# A nanobody against subtilisin-chymotrypsin inhibitor-2A

Our target is subtilisin-chymotrypsin inhibitor-2A from Aegilops tauschii: MSTGKTSWPELVGTQTNPGLVIINHDRPDLQIVLLQVGTTVSPPGYHAERVAVFFDEQTGLIAAVPAVG

We start with this nanobody: QVQLVESGGGLVQTGGSLRLSCAASGRTSSIKLMGWFRQAPGKEREFVSSIVWRGGITFYANSVKGRFTISRDNAKNTVYLQMNSLKAEDTAVYYCAADSSPFMVLNGAENYAYWGQGTQVTVSS

The two are predicted to dock like this:
């Protein structure tokens, strides 16, 4: 059986709220870290319990592939 | 500094509704994220819902999705949690939390910097 999804390339360019619902459905065990694209602070290191979601506040869209770590 | 004060808790029957409020004061312009957590006796504090201050992004724990709605009132620096279809399992102390980091951990209690004192919600049959 799969070890769980770690990347959501299909969500790039889609609306953030529905995208978060999909990620939580696929991986209810993860913490969701949301960052505005262009933010100067990024999460340090690799974190297997987190998914980083970059969004564009101006468009409301997911701006990079959400991925665990 | 940010101060948070919850209100609206109480005793309600199964299937009923309550609306919780969380009023923020102090340096509220720095707030980027607000949320609700709850803690039942003998259990760990658990995530309920969060709202990103700009952009209307909301997120819910699976146990409350479809029943609870988080919202905010810009003019009052206040966040609300509308709780419908309440169940005995919703009985807990509900805490409001806030954070000002651009690194917004939506569902992790340890990453919220500011906390209210809590308001008791009791759901009885």
């Amino acid at each position: 059986m799969s070890t769980g999804k770690t990347s959501w390339p299909e969500l790039v360019g889609t609306q953030t709220n529905p995208g978060l619902v999909i990620i939580n459905h696929d991986r209810p065990d993860l913490q969701i870290v949301l960052l505005q694209v262009g933010t100067t602070v990024s999460p340090p290191g690799y974190h297997a319990e987190r998914v980083a979601v970059f969004f564009d506040e101006q468009t409301g869209l997911i701006a990079a592939v959400p991925a665990v770590g | 500094q940010v101060q948070l004060v919850e209100s609206g808790g109480g005793l309600v029957q199964t299937g009923g509704s309550l609306r919780l409020s969380c009023a923020a004061s102090g340096r509220t312009s720095s707030i980027k994220l607000m949320g609700w957590f709850r803690q039942a006796p003998g259990k760990e504090r658990e995530f309920v819902s969060s709202i990103v201050w700009r952009g209307g992004i909301t997120f819910y724990a699976n146990s409350v999705k479809g029943r609870f709605t988080i919202s905010r009132d810009n003019a009052k620096n206040t966040v609300y949690l509308q709780m419908n279809s309440l169940k005995a399992e919703d009985t807990a102390v509900y805490y409001c939390a806030a954070d000002s980091s651009p690194f917004m951990v939506l569902n992790g209690a340890e990453n919220y910097a500011y906390w209210g004192q809590g308001t008791q919600v009791t759901v009885s049959s």

The site spans a target helix carrying Thr16, Asn17, Leu20 and Asn24, and a neighboring strand from Gln31 to Leu35. The binder's CDR2 meets the helix and reaches target Phe55 and Glu57, while CDR3 runs along the strand. Numbering is sequential in each chain and follows no antibody scheme.

All the structures and effects we discuss come from computation, with no experiment behind them. Each mutant is made from the best design so far, the baseline, and compared with it.

## The charged edge of CDR2

Let's begin with Arg54 to Lys. The arginine lies against target Glu57 and forms a salt bridge with it. Predicted affinity is about the same, so the baseline stays. Lysine keeps the salt bridge without the packing, which suggests that either positive side chain can serve.

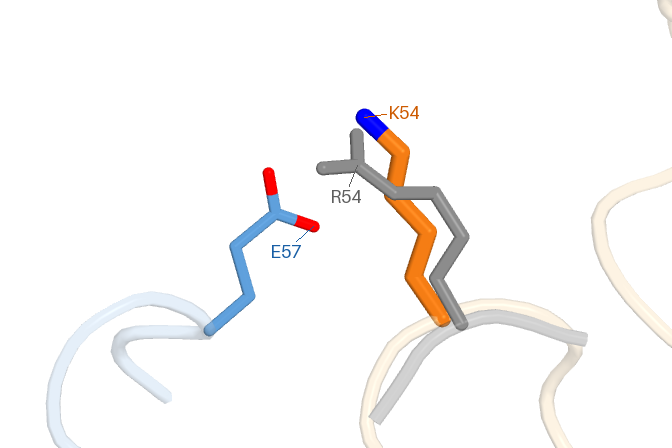
Arg54 to Lys beside target Glu57, with the old side chain in gray, the new one in orange and the target in blue. Here and below, any dashes link polar atoms that lie close in one sampled model; the discussion ignores those that don't recur across predictions.

## CDR3 along the target strand

Now take Asn107 to Ile. The asparagine hydrogen-bonds to the backbone of target Leu30 and Ile32 and rests against Gln31. The mutation is predicted to weaken binding greatly. Isoleucine finds no lasting contact, and although binder Val105 gains target Val33, binder Asn62 loses its bond to target Asn24. The likely problem is that a hydrocarbon side chain cannot replace the amide's hydrogen bonds.

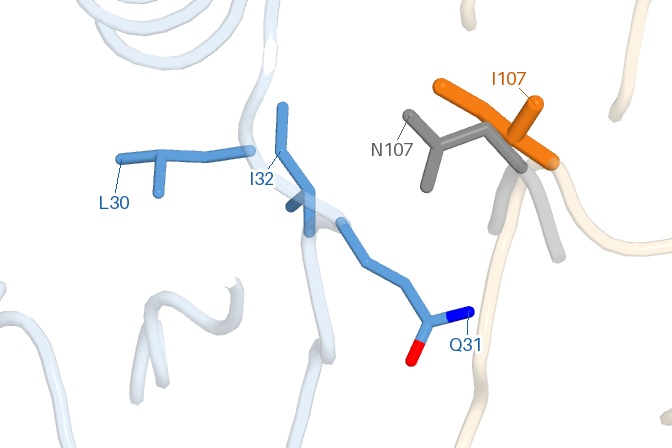
Asn107 to Ile, with target Leu30, Gln31 and Ile32.

Next is Met104 to Tyr. Methionine touches target Leu34, and their backbones share a hydrogen bond. This mutant comes out behind in the prediction. Tyrosine keeps both interactions and even reaches target Phe55, so the contacts don't explain the loss.

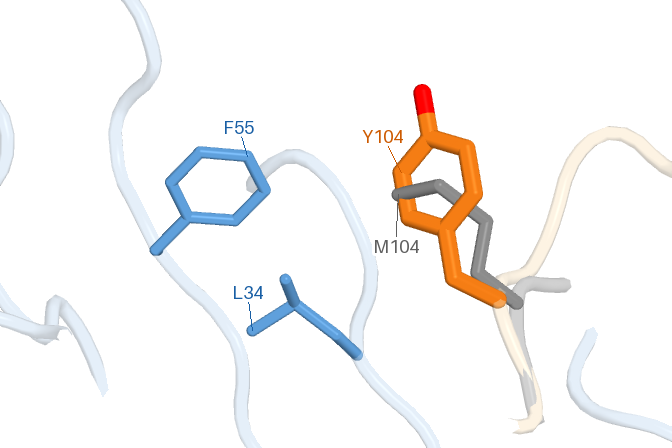
Met104 to Tyr, with target Leu34 and Phe55.

One position back, we have Phe103 to Ala. The ring lies against target Val33, Leu35, Pro43 and Arg50. Predicted affinity increases, and this becomes our baseline. Alanine retains only Leu35, but binder Met104 now meets target Phe55, and binder Val105 meets target Val33. Perhaps removing the ring lets the loop settle more comfortably along the strand.

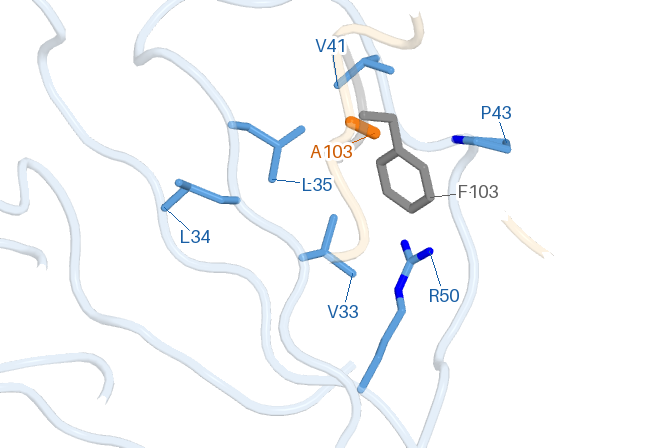
Phe103 to Ala, with target Val33, Leu35, Pro43 and Arg50 among the residues shown.

What about Leu106 to Phe? Leucine sits against target Ile32 and Leu34, with a backbone hydrogen bond to Ile32. The change is computed to be strongly unfavorable. The ring contacts target Leu20 and Leu34, but the backbone bond is gone, and binder Asn107 loses its hold on target Gln31 and Ile32. Binder Thr58 does gain a bond to target Asn17. The ring may simply be a poor shape for the space leucine fills.

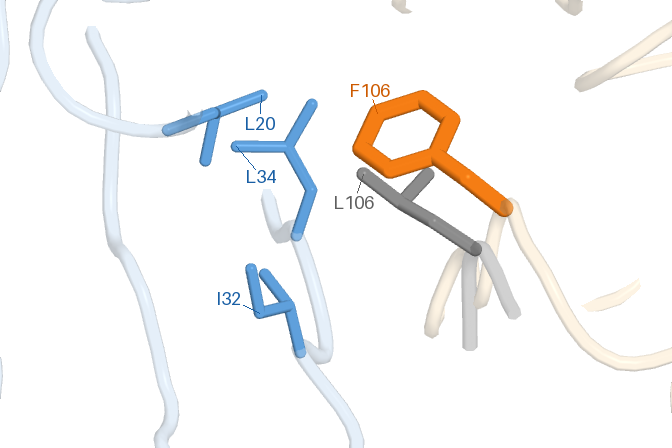
Leu106 to Phe, with target Leu20, Ile32 and Leu34.

Here two mutations arrive together, Met104 to Glu and Asn107 to His. Methionine pairs with the backbone of target Leu34 and touches Leu34 and Phe55, while asparagine bonds to target Leu30 and Ile32. Predicted affinity falls steeply, and the binder has no reliable modelled placement. A charge on a hydrophobic patch could be responsible, as could the loss of the amide, and we cannot separate them.

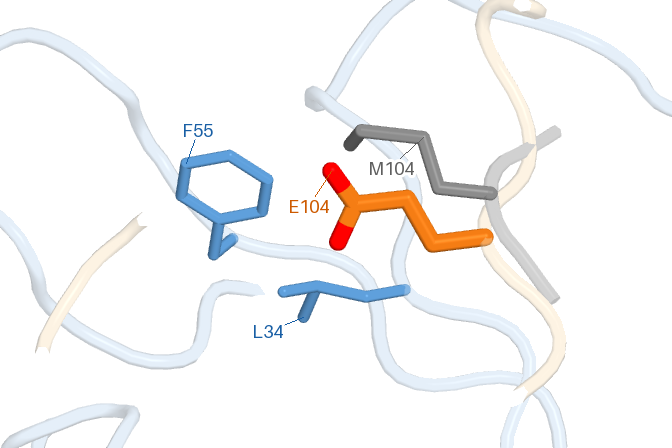
The Met104 to Glu mutation, with target Leu34 and Phe55.

Then comes Pro102 to Arg. In this baseline, proline only grazes target Leu34, Leu35, Thr39 and Val41. The prediction hardly moves, and we keep proline. Arginine brushes the same residues except Val41, so this position seems to contribute little.

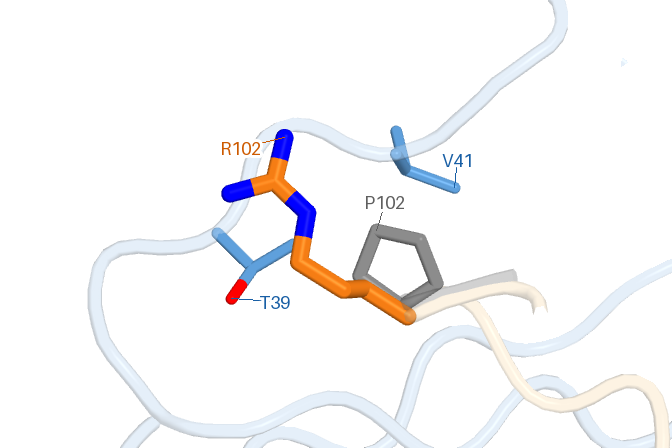
Pro102 to Arg, with target Thr39 and Val41.

## CDR2 and neighboring CDR1

Over in CDR2, we pair Val52 to Asn with Gly56 to Thr. In the current baseline, valine makes marginal contact with target Leu34, and glycine with target Asn17. The pair is predicted to strengthen binding, and both mutations join Ala103 in the baseline. Asn52 lightly touches target Phe55 and Glu57, and Thr56 makes a backbone hydrogen bond to Asn17. Threonine might steady the loop, but glycine makes that bond in the starting design too, and neither mutation can be credited alone.

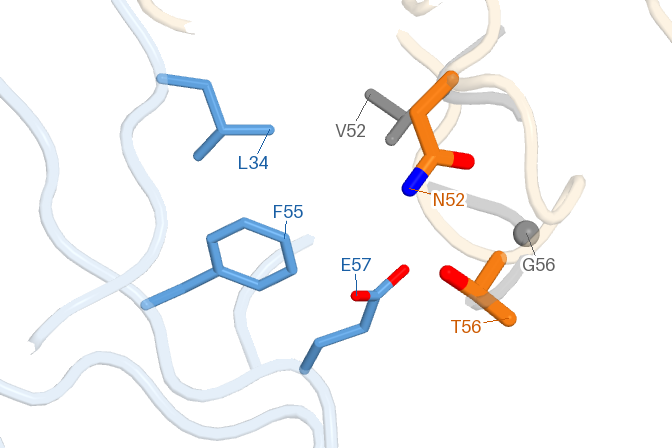
Val52 to Asn and Gly56 to Thr, with target Leu34, Phe55 and Glu57.

In CDR1, Lys32 to Thr changes a binder residue with no persistent target contact. Predicted affinity is essentially unchanged, and the baseline stands. Threonine doesn't engage the target either, which probably explains the indifference.

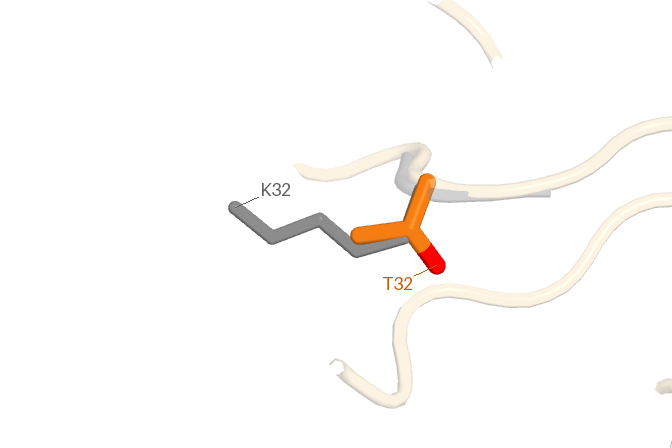
Lys32 to Thr, with no target residue near enough to show.

## CDR2 and CDR3 across the site

The next mutant combines Thr58 to Ile and Ala103 to Tyr. The threonine's backbone bonds to target Asn17, and alanine touches target Leu35. Predicted affinity decreases. Ile58 keeps the bond, and Tyr103 spreads across target Val33, Leu35, Val41, Ser42 and Pro43, while binder Pro102 loses its contact with target Thr40. This fits the idea that a ring at 103 hinders the loop, although Ile58 could also be at fault.

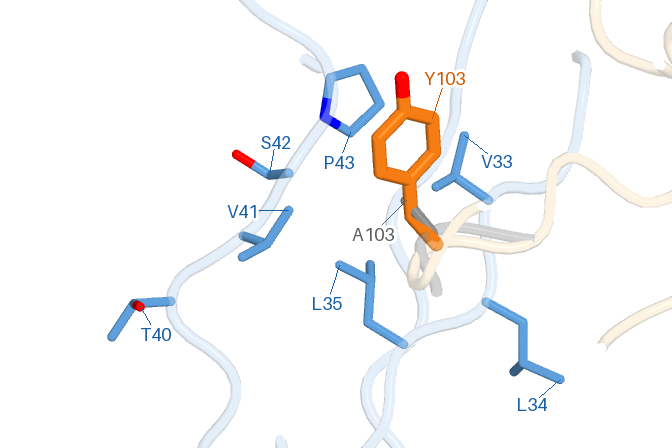
The Ala103 to Tyr mutation, with target residues including Val33, Leu35, Val41, Ser42 and Pro43.

Consider Ile57 to Tyr together with Ala103 to Ser. Isoleucine nestles among target Thr16, Leu34 and Phe55, and alanine meets target Leu35. This mutant comes out far behind in the prediction, with no dependable complex to inspect. Tyrosine may crowd its site, or serine may be too polar beside a leucine, but both ideas are conjecture.

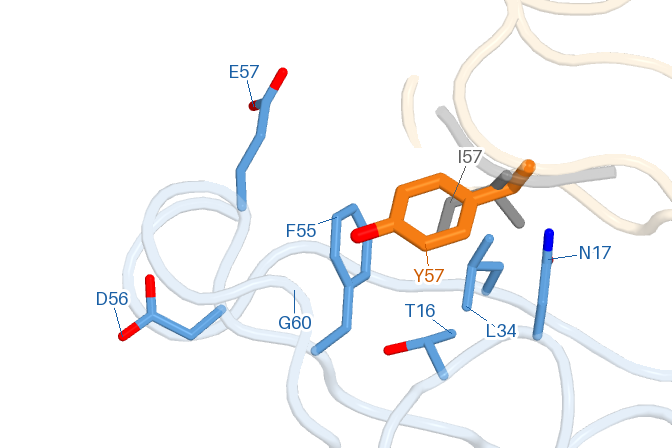
The Ile57 to Tyr mutation, with target residues including Thr16, Leu34 and Phe55.

Another combination is Ile57 to Val with Pro102 to Ser. Isoleucine again starts against target Thr16, Leu34 and Phe55, and proline against target Thr40. The computed effect is roughly neutral, so neither is carried forward. Valine keeps isoleucine's partners, while serine only skims target Leu34, Leu35 and Thr40. A slightly smaller branched side chain apparently suffices at 57, at least in this pairing.

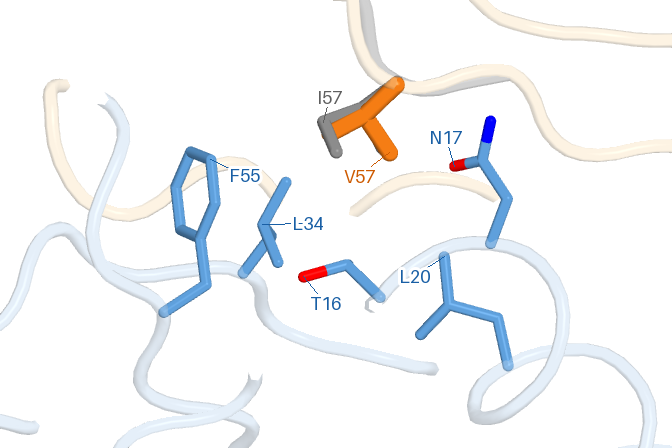
The Ile57 to Val mutation, with target Thr16, Asn17, Leu20, Leu34 and Phe55.

## Back to CDR1

Now we change the binder's Met34 to Val. This methionine has no stable contact with the target. The mutant comes out about level in the prediction, leaving the baseline in place. Valine makes no stable contact either, so the interface presumably feels little of the change.

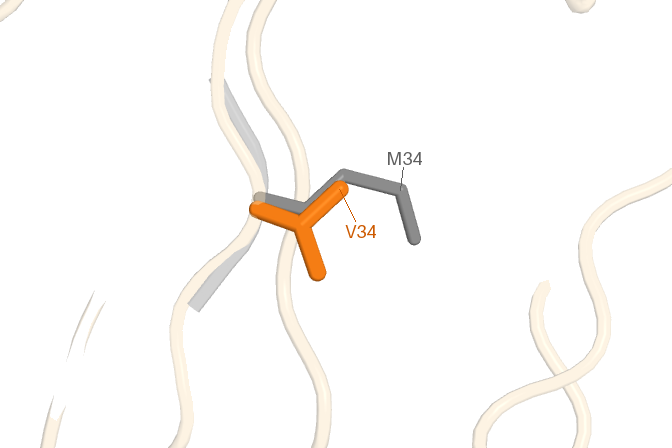
Met34 to Val, with no target residue within drawing range.

## CDR3 at target Leu30 to Leu34

We return to the strand with Leu106 to Ile and Asn107 to Leu. Leu106 pairs with the backbone of target Ile32 and touches Ile32 and Leu34, while Asn107 bonds to the backbone of target Leu30 and Ile32. Together they are predicted to weaken binding severely, and no trustworthy arrangement emerges. Losing the amide is a plausible cause, given Asn107 to Ile, but altered branching at 106 may contribute.

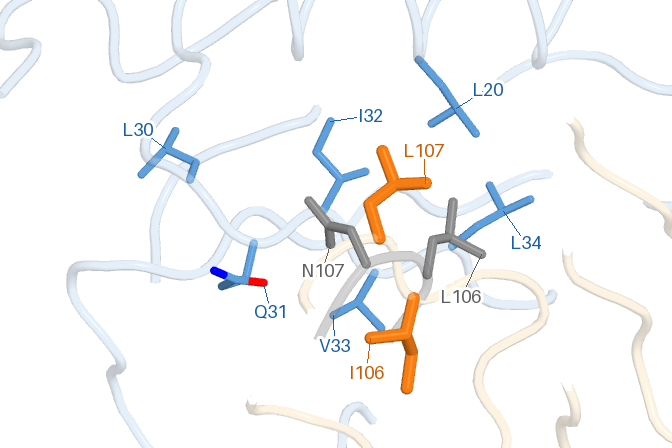
Leu106 to Ile and Asn107 to Leu, with target Leu20 and Leu30 through Leu34.

Suppose Leu106 to Ile comes with Asn107 to Tyr instead, starting from those same strand contacts. The pair is computed to be highly unfavorable, and again the binder cannot be placed with confidence. Tyrosine can form hydrogen bonds, but its hydroxyl sits much farther out than asparagine's amide and may miss the target backbone. Ile106 remains a suspect as well.

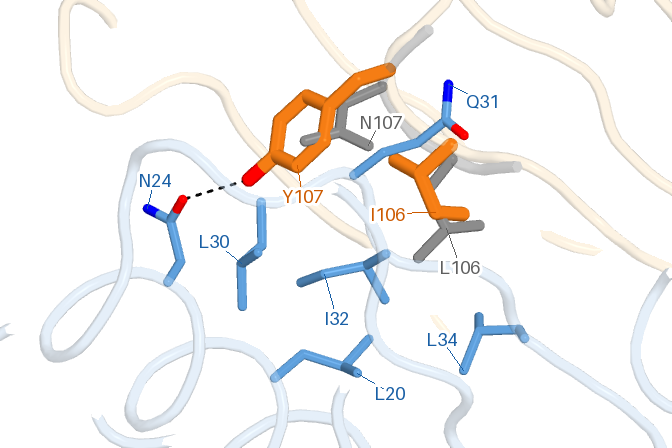
Leu106 to Ile and Asn107 to Tyr, with target Leu20, Asn24, Leu30, Gln31, Ile32 and Leu34.

## CDR2 at target Asn17

Here we combine Thr56 to Gly with Thr58 to Ile. Both threonines use their backbones to bond to target Asn17. The mutant falls behind the baseline in the prediction. Both bonds survive, so the contacts offer no explanation. Ile58 now appears in two mutants with lower predicted affinity, but the extra flexibility of glycine could matter too.

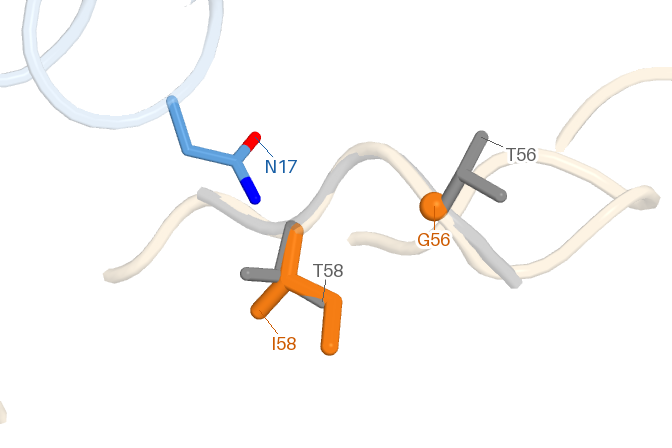
Thr56 to Gly and Thr58 to Ile, with target Asn17.

## Between helix and strand

We meet Leu106 to Phe again, now on the baseline carrying Asn52 and Thr56. Leucine still touches target Ile32 and Leu34 and bonds to the Ile32 backbone. Predicted affinity drops sharply. This time phenylalanine keeps the backbone bond and the Leu34 contact, while binder Pro102 loses target Thr40. Both phenylalanine mutants give up packing against Ile32, which points to side-chain fit more than to the hydrogen bond.

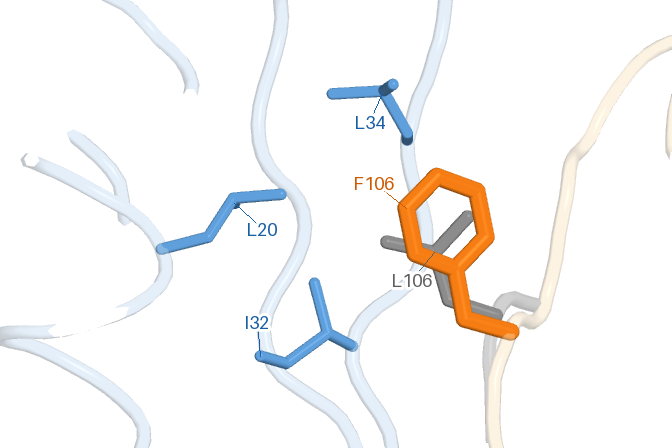
Leu106 to Phe, shown with target Leu20, Ile32 and Leu34.

Now take Phe59 to Tyr with Leu106 to Ile. Phenylalanine lies against target Leu20, Asn24 and Ile32, and leucine against target Ile32 and Leu34. The prediction is for much weaker binding. Yet both positions keep their contacts, and tyrosine adds a hydrogen bond to Asn24, so the contacts leave this unexplained. Every mutant containing Ile106 fares badly, hinting that leucine's exact shape matters, but that mutation is never tested alone.

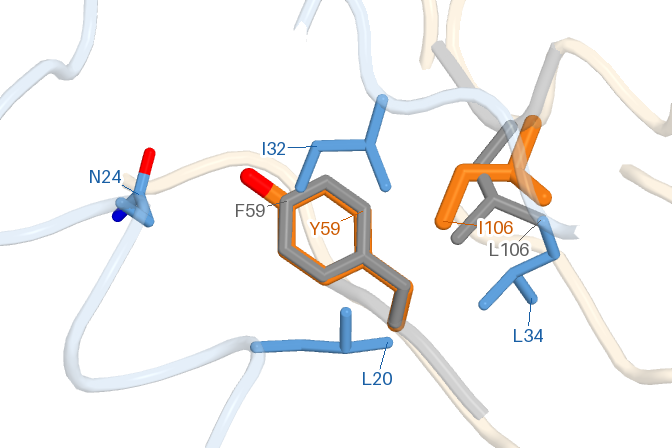
Phe59 to Tyr and Leu106 to Ile, with target Leu20, Asn24, Ile32 and Leu34.

## The whole interface

The best design overall carries Val52 to Asn, Gly56 to Thr and Phe103 to Ala: QVQLVESGGGLVQTGGSLRLSCAASGRTSSIKLMGWFRQAPGKEREFVSSINWRGTITFYANSVKGRFTISRDNAKNTVYLQMNSLKAEDTAVYYCAADSSPAMVLNGAENYAYWGQGTQVTVSS

It comes out ahead of the starting nanobody in the prediction. Its interface is modelled with confidence and includes a hydrogen bond from binder Asn111 to target Arg50.

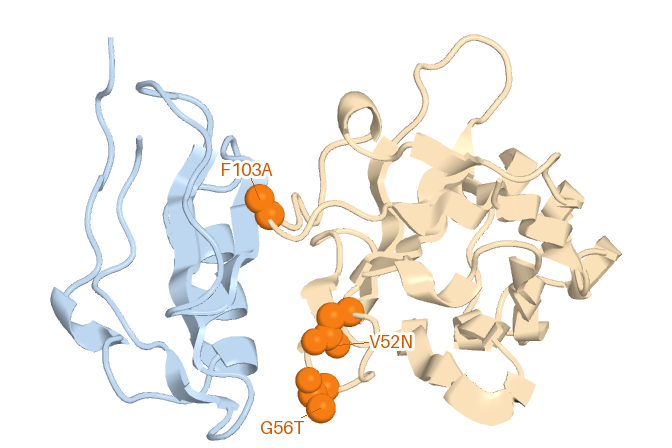
The final complex, with the target in pale blue, the binder in pale orange and the side chains that differ from the start as orange spheres.

So what does this target want? The predictions favor a CDR3 that pairs with its strand, through backbone bonds from binder positions 104 and 106 to target Leu34 and Ile32. They favor leucine at 106, fitted against those same residues, and asparagine at 107, whose short amide reaches the target backbone. Methionine is preferred to tyrosine at 104, and alanine to phenylalanine at 103, even though the rings touch more of the target.

In CDR2, the favored design has a branched hydrophobic residue at 57, with isoleucine or apparently valine serving, and phenylalanine at 59 between helix and strand. Asn52 and Thr56 are favored as a pair, the backbones of 56 and 58 hold target Asn17, and either arginine or lysine at 54 can meet target Glu57. Binder positions 32, 34 and 102 seem indifferent to the changes tried.

Above all, the predictions argue against phenylalanine at 106 and against replacing Asn107. They also suggest caution with Tyr57, Ile58, Glu104 and Ile106, though that evidence comes only from paired mutations.